# A nanobody against the recombination protein RecR

The surface this nanobody covers on RecR, a bacterial DNA repair protein, is mostly a long, glycine-rich loop running into a short acidic helix. It offers exposed backbone, hydrophobic side chains and negative charge, with a neighboring patch formed by more distant parts of the chain.

Target sequence: MYEGAVQNLIDELGRLPGVGPKSAQRIAFHLLAAETADVHRLVNALVAVKERVRFCAVCGNIAEETQCRICRDPRRDDTVICVVEEPKDVVAIERTREFRGRYHVLGGAISPIEGVGPDDLRVKELMARLSEGRVTEVILATDPNLEGEATATYLARLLKPMGLKVTRLASGLPVGGDLEYADEVTLGRAFEGRRALDF

Starting nanobody: QVQLQESGGGLVQAGGSLRLSCAASGFAVGSYIMGWYRQAPGKEREFVAWITWDGRIKYADSVKGRFTISRDNAKNTVYLQMNSLKPEDTAVYYCARRRRLYGQYTWYWGQGTQVTVSS

Here is the predicted structure of the unmutated complex.
């Protein structure tokens, strides 16, 4: 057992998701041995996140101002909203450079096991944005798993009566993967999504 | 504004029954997981029962078969029917709504209602 400041640091690190007691000790002793300047940079980054980062008032993405950079960009197509679960998904889609519309971040996914219901999520905020009348398509880009599909189904039922085009990202085989290692659900969806080969 | 108001507590003999009510305002009870928790003097607050937005129900092992959670969406009220009460059930009972957003939990608690089970 450690005492004082070292034990306090181990305890706080152990509260982090994915950090067990042994990992907390390893990180703590790494920090103890590190140069003070390196520790200060880490501390300053932690403080800056808590002081400067907020959630965009419009879409719920991470932002350092009232609206995120994407919501403020007038070049974005404001008739298409891509609905995602978390801010990290915005980053993933932006890296493809395939999407020029705007986002809505739900803040999670429907999960009975985790105790997350529809009204836990930023659904009311989405409905308010859609009532403004400029949006014609909503892309449901929740994760392709049980929670993400349940969330997409819930939203589709809520949105379709509004006369919007509601779409879902296509499922397919990973690029560079071997067919024999694809799981049965992924392979089945890839077959269902087969397209004519164009010449 | 989210508010939860419990009622229906009181003094009851062992083996008796009580029905607790939780009137909610500022949100719809049918849209969230609603729960009952209890806290005996000197102990931590413990789970009693949940009802999910889609109607699934979970009970703590100590109350299974004796307690029933239900809700009335039209009255925006959640109930806890407590039968076959034991002295060990003596506690302040709290109605709770939980929200999880961005991986963070926000708890909304009522003020609690005292249940005392005498032998």
């Amino acid at each position: 057992m450690y005492e004082g400041a070292v034990q306090n640091l181990i305890d706080e690190l152990g509260r982090l998701p994915g950090v067990g007691p042994k990992s907390a000790q390893r990180i703590a002793f790494h920090l103890l041995a590190a140069e003070t300047a390196d520790v200060h940079r880490l501390v300053n980054a932690l403080v800056a996140v808590k002081e400067r980062v907020r959630f965009c008032a419009v879409c719920g993405n991470i932002a350092e101002e009232t609206q995120c950079r994407i919501c403020r960009d007038p070049r974005r197509d404001d008739t298409v909203i891509c609905v995602v679960e978390e801010p990290k998904d915005v980053v993933a889609i932006e890296r493809t450079r395939e999407f020029r519309g705007r986002y809505h971040v739900l803040g999670g996914a429907i999960s009975p096991i985790e105790g997350v219901g529809p009204d836990d999520l930023r659904v009311k905020e989405l409905m308010a944005r859609l009532s403004e009348g400029r949006v014609t398509e909503v892309i449901l880009a929740t994760d392709p798993n049980l929670e993400g599909e349940a969330t997409a189904t819930y939203l589709a039922r809520l949105l379709k009566p509004m006369g919007l085009k509601v779409t879902r990202l296509a499922s397919g085989l990973p690029v560079g993967g071997d067919l024999e290692y694809a799981d049965e659900v992924t392979l089945g969806r890839a077959f269902e999504g087969r397209r004519a080969l164009d010449f | 504004q989210v508010q939860l108001q419990e009622s229906g507590g009181g003094l009851v003999q062992a083996g008796g029954s009580l029905r607790l009510s939780c009137a909610a305002s500022g949100f719809a009870v049918g849209s969230y997981i609603m729960g009952w928790y209890r806290q005996a003097p000197g102990k931590e607050r413990e789970f009693v029962a949940w009802i999910t937005w889609d109607g699934r129900i979970k009970y703590a092992d100590s109350v299974k078969g004796r307690f029933t959670i239900s809700r009335d969406n039209a009255k925006n009220t959640v109930y806890l029917q407590m039968n076959s009460l034991k002295p060990e059930d003596t506690a302040v009972y709290y109605c709770a709504r939980r929200r999880r957003l961005y991986g963070q939990y926000t708890w909304y608690w009522g003020q609690g209602t005292q249940v005392t089970v005498s032998s």

All structures and outcomes here are computed predictions, with nothing measured at the bench. Numbering runs sequentially along each chain and follows no antibody scheme.

In the starting model, the binder's S31 and Y32, in CDR1, hydrogen-bond to RecR's D119, while W53, in CDR2, lies along the loop. CDR3 residues R98 to Y102 reach across the loop and helix to RecR's F55 and P87. This design is the first lead, and each variant is made from the current lead and compared with it.

## 1. R98S

R98S makes a poorer predicted binder than the start. The arginine hydrogen-bonds to the backbone of RecR's E114 and G115, and serine is probably too short to do so. The variant has no reliable modelled pose and is set aside.

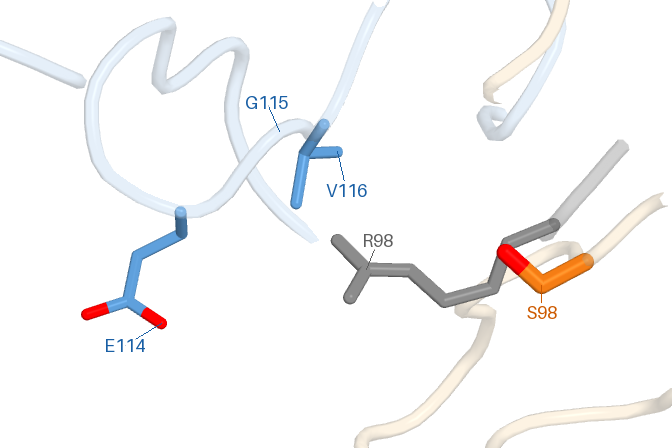
R98S beside RecR's E114, G115 and V116, with the old side chain gray, the new one orange and target residues blue. Throughout, dashed lines are the polar contacts of just the one model drawn; the text follows the consensus of the predictions, so the two can differ.

## 2. D54S

With D54S, predicted affinity rises. Either residue at this CDR2 position only grazes RecR's P112, but its surroundings change. The binder's T52 now rests on target G115 and W53 hydrogen-bonds to the V116 backbone, while I33 and R56 lose their packing on G115 and P112, respectively. The gain may come from this resettling. D54S joins the current lead.

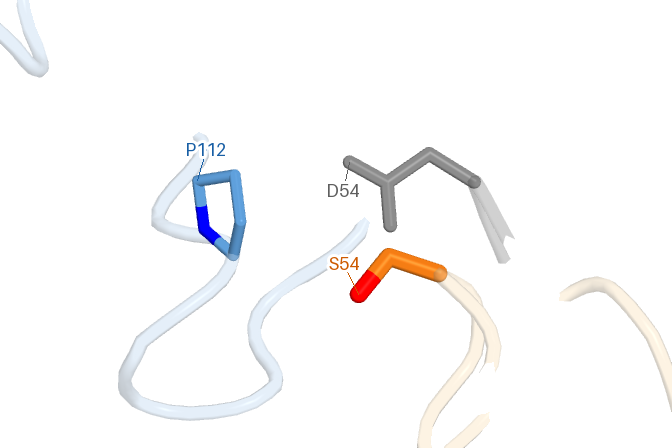
D54S next to RecR's P112.

## 3. W53V/Y102W

W53V/Y102W scores far below the current lead and is dropped. W53 covers RecR's loop from I110 toward P118. Y102 fits against target F55, P87, G107 and R122 and hydrogen-bonds to the G60 backbone. Valine offers less surface, and tryptophan is bulkier than tyrosine and lacks its hydroxyl. No dependable pose emerges, and either edit could be responsible.

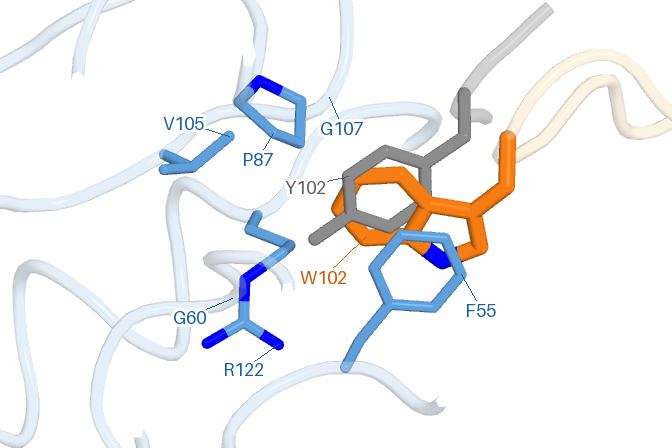
Y102W laid onto the earlier pose, near RecR's F55, G60, P87 and G107.

## 4. R99H/R100M

The calculation strongly disfavors R99H/R100M. In the current lead, both arginines make hydrogen bonds to RecR's D120, and R100 also leans on target V116. The variant cannot be placed with confidence. Losing two positive charges beside an acidic surface is a plausible cause, and both arginines stay.

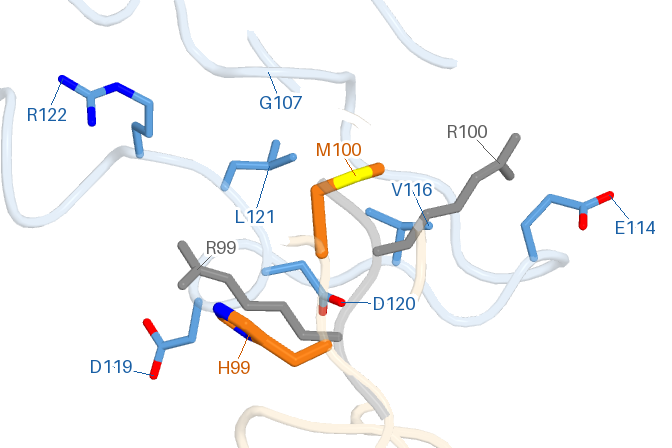
R99H/R100M laid onto the earlier pose, near RecR's E114, V116 and D120.

## 5. R98Q/R99Q

Predicted affinity falls steeply with R98Q/R99Q. These arginines hydrogen-bond to RecR's backbone at E114 and D120, respectively. Glutamine can also donate hydrogen bonds, yet no convincing pose forms, which suggests that reach or charge matters at one or both positions. Neither edit is kept.

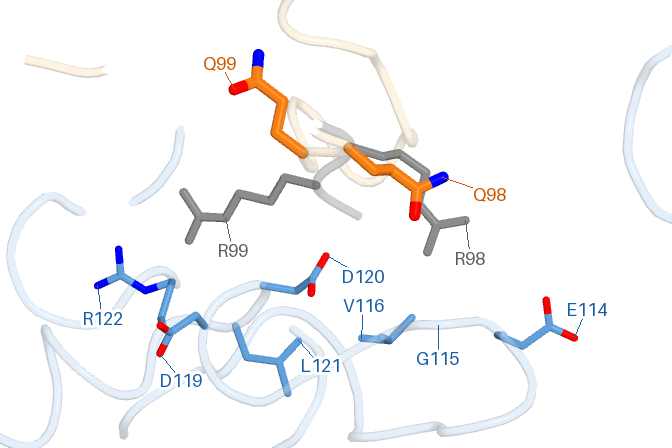
R98Q/R99Q laid onto the earlier pose, near RecR's E114, G115 and D120.

## 6. Y105D

Y105D is favored by the calculation and is carried forward. Neither tyrosine nor aspartate at this CDR3 position keeps a steady contact with RecR, so the contacts do not explain the gain.

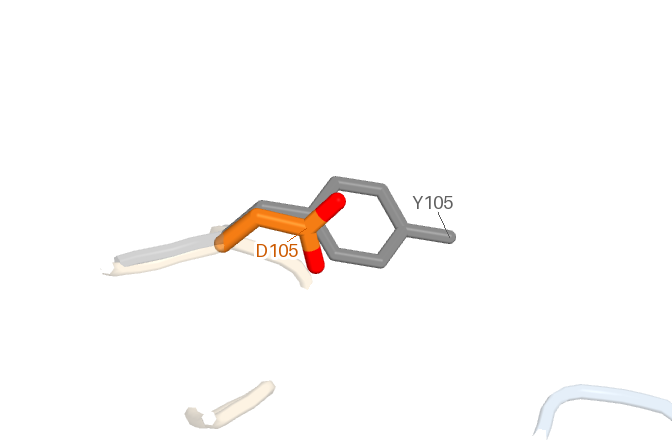
Y105D, with no target residue close enough to draw.

## 7. A28S/I33L

A28S/I33L is predicted to strengthen binding, and both CDR1 edits enter the current lead. Position 28 has no lasting target contact before or after. I33 brushes RecR's G115, whereas L33 brushes E114 as well, and the binder's R56 gains packing against target I113. A subtle adjustment along the loop may help, but neither edit can be credited alone.

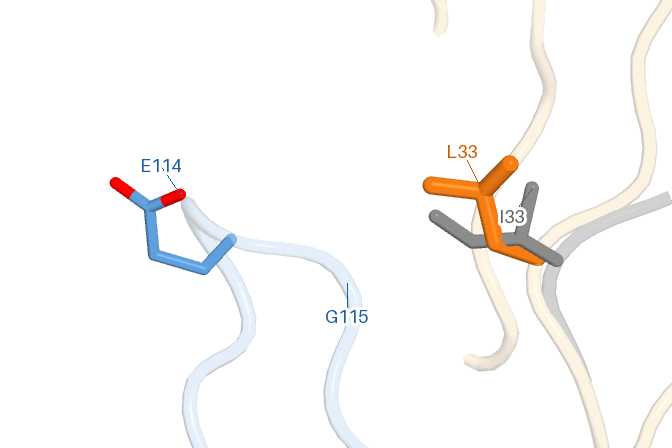
I33L beside RecR's E114 and G115.

## 8. W53L

W53L leaves predicted affinity about level. Tryptophan spreads over RecR's I110, P112, V116, G117 and P118, while leucine meets only G115 and G117. The broad ring therefore seems less necessary than its footprint suggests. With no gain from the edit, W53 stays.

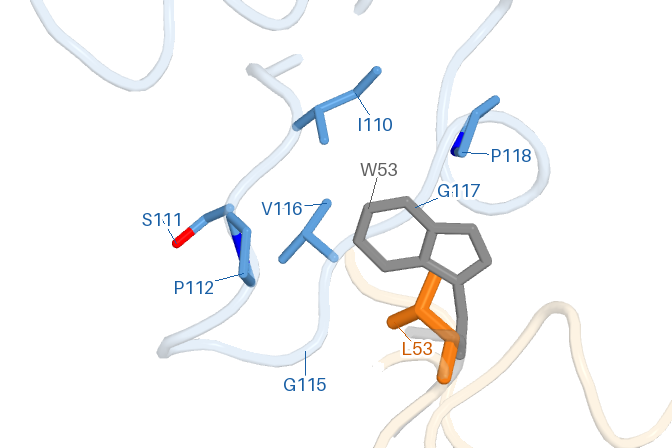
W53L against RecR's I110, P112 and G115 through P118.

## 9. R99F/L101H

R99F/L101H scores below the current lead and is not kept. F99 still touches RecR's D120 but cannot make arginine's hydrogen bond to its backbone. H101 bonds to that backbone instead, and packs against target L121 and R122 where leucine met G107 and L121. The binder's Y102 adds contact with target V105. This pair alone cannot show which edit is costly.

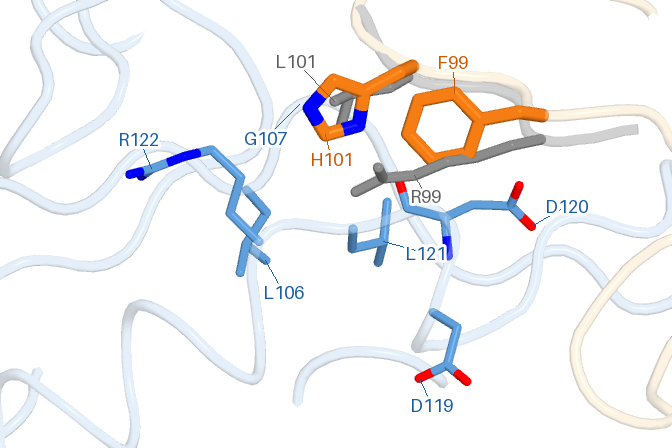
R99F/L101H near RecR's G107, D120, L121 and R122.

## 10. L101H

On its own, L101H is predicted to weaken binding. Histidine again gives up RecR's G107 for R122 and a bond to the D120 backbone, and Y102 again reaches target V105. This edit is thus unfavorable even with R99 present, perhaps because a new hydrogen bond does not repay the loss of leucine's nonpolar fit. L101 remains.

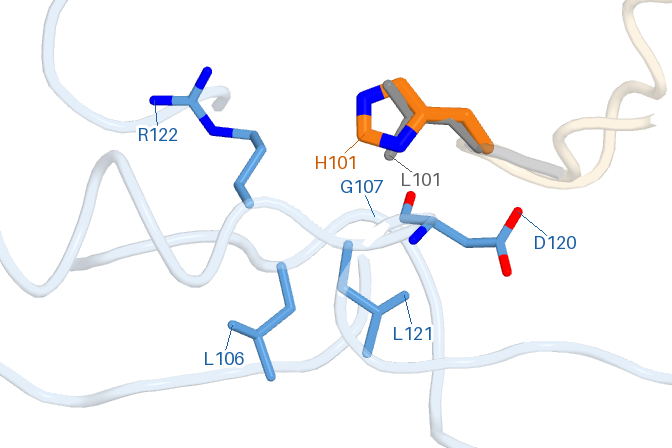
L101H among RecR's G107, D120, L121 and R122.

## 11. Y102R

Y102R gives a far poorer predicted binder and is discarded. Arginine keeps only the packing against RecR's G107, losing F55, P87, R122 and the hydrogen bonds to G60 and G107. The pose shifts, and the binder's R56 leaves target I113. A flexible, charged chain appears ill suited to a partly hydrophobic site that already has an arginine beside it.

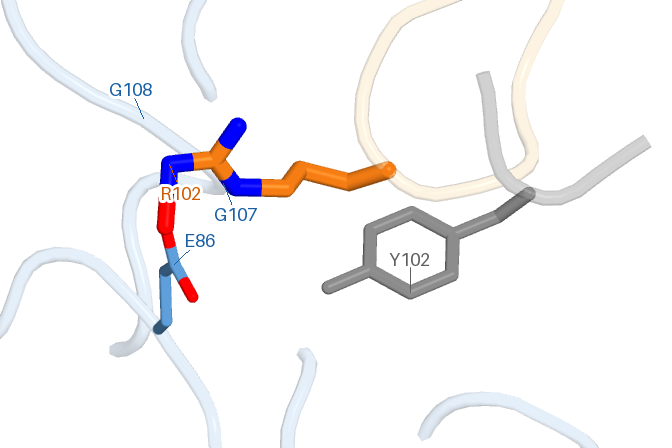
Y102R near RecR's E86, G107 and G108, with the old binder laid onto the new pose.

## 12. G30S

The calculation is essentially indifferent to G30S. That fits a CDR1 position where neither residue makes sustained contact with RecR. The current lead keeps its glycine.

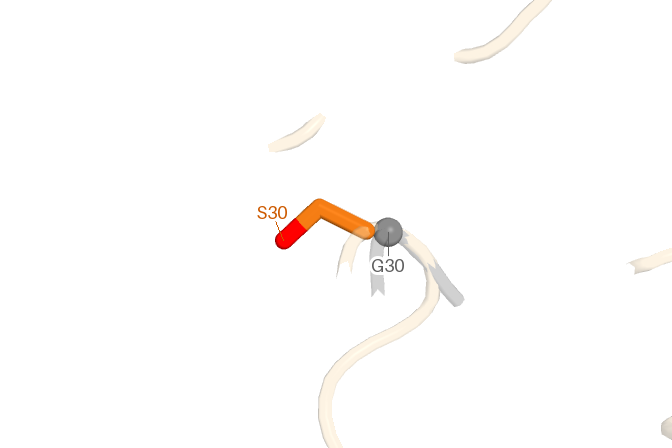
G30S, with no target residue within drawing range.

## 13. S54F

Predicted affinity falls with S54F. Phenylalanine presses on RecR's P112, which serine only grazes, and the binder's R56 gains a hydrogen bond to the target's I113 backbone. However, W53 loses its contacts with target I110 and V116. The added ring may crowd its neighbor and disturb how CDR2 sits, so serine stays.

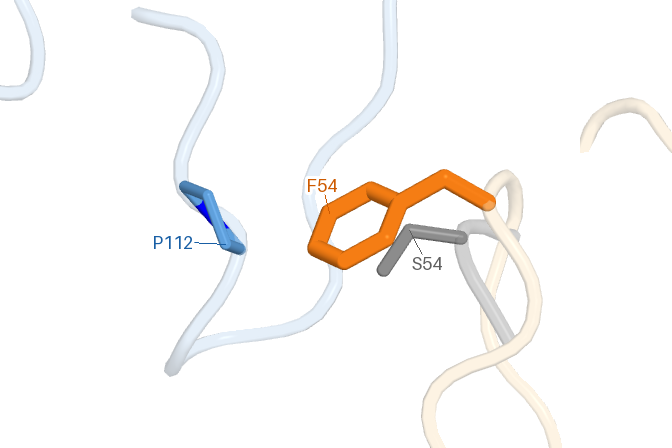
S54F next to RecR's P112.

## 14. D105N

D105N scores about the same as the current lead, which retains D105. Neither residue steadily touches RecR, and negative charge here seems unnecessary. The salt bridge from the binder's R100 to target E114 disappears without evident cost, suggesting that it contributes little by itself.

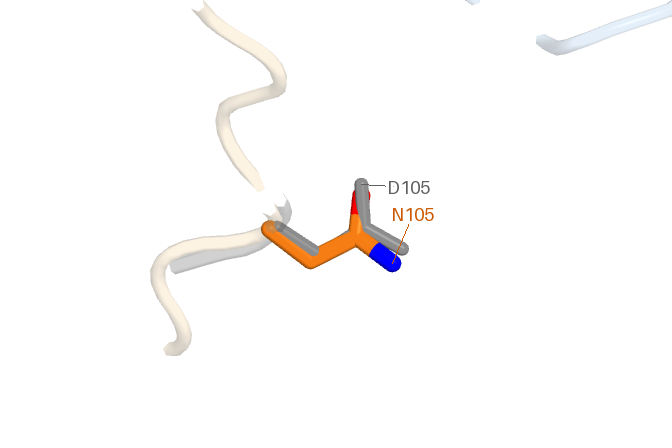
D105N, with no target residue near enough to show.

## 15. T52I

T52I is disfavored by the calculation. Isoleucine keeps threonine's contact with RecR's G115 and adds P112, but the binder's R56 loses target I113. Extra bulk or the missing hydroxyl may unsettle CDR2. T52 is retained.

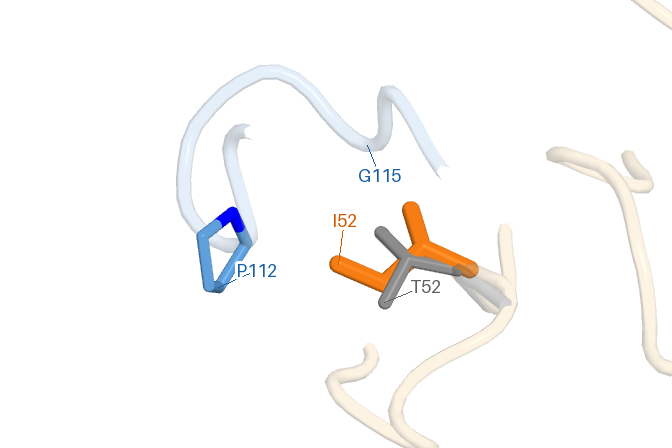
T52I beside RecR's P112 and G115.

## 16. R56F

R56F makes no clear difference to predicted binding. Phenylalanine covers RecR's I113, as arginine does, and both it and the binder's S54 now pack against target P112. The position apparently needs no charge, but the added packing brings no benefit, so R56 stays.

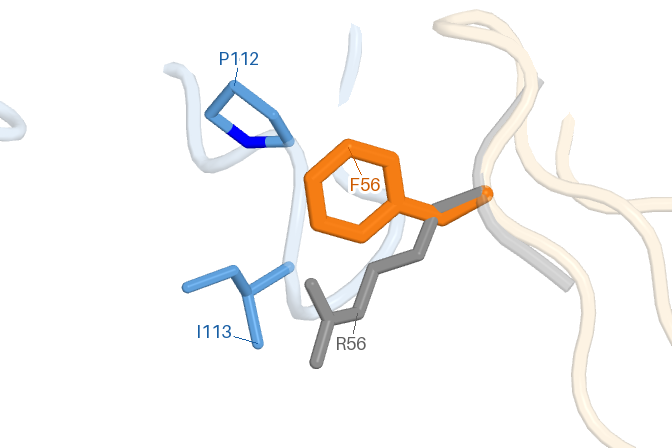
R56F beside RecR's P112 and I113.

## 17. Y102M

Y102M scores below the current lead and is not adopted. Methionine preserves packing with RecR's F55, P87 and G107 and the backbone-to-backbone bond with G107. It adds V105 but loses R122 and the hydrogen bond to G60. The penalty is smaller than with arginine, suggesting that hydrophobic packing does part of tyrosine's job and that its ring or hydroxyl supplies the rest.

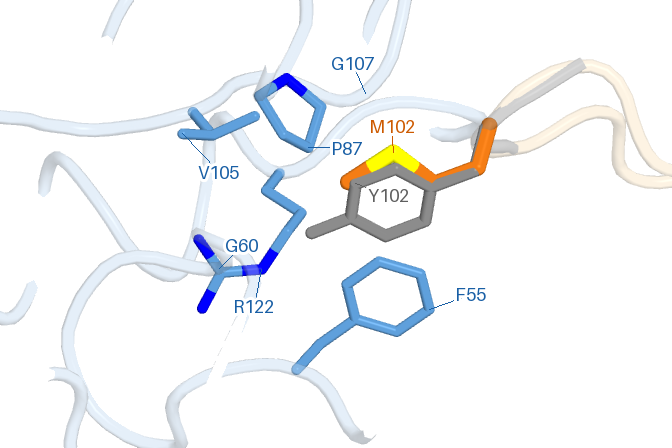
Y102M among RecR's F55, G60, P87, V105, G107 and R122.

## The final design

The best design is variant 7, which carries A28S/I33L/D54S/Y105D. It is a far better predicted binder than the start, and its interface is modelled with confidence.

Final sequence: QVQLQESGGGLVQAGGSLRLSCAASGFSVGSYLMGWYRQAPGKEREFVAWITWSGRIKYADSVKGRFTISRDNAKNTVYLQMNSLKPEDTAVYYCARRRRLYGQDTWYWGQGTQVTVSS

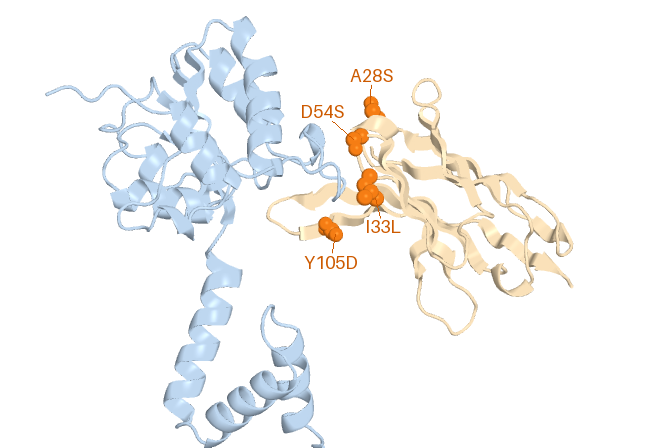
The final complex, with RecR pale blue, the nanobody pale orange and side chains that differ from the start as orange spheres.

## What RecR wants from a binder

The predictions favor an interface carried by CDR3 positions 98 to 102. Tyrosine is preferred at 102, where it combines packing against RecR's F55 and P87 with a hydrogen bond to the G60 backbone. At 101, nonpolar leucine does better than histidine. Arginines at 98 to 100 suit the exposed backbone and acidic residues from target E114 to D120, although only R98 is tested alone.

Around this core, the binder's S31 and Y32 meet target D119 and are never varied. In CDR2, the calculation prefers small, neutral, polar residues at 52 and 54, while tolerating leucine at 53 and phenylalanine at 56. All the retained edits lie at the rim of the interface or away from it, so their predicted benefit is probably indirect.

The predictions argue against stripping out the CDR3 arginines, putting arginine at 102, or adding hydrophobic bulk at 52 or 54, even where that bulk makes new contacts.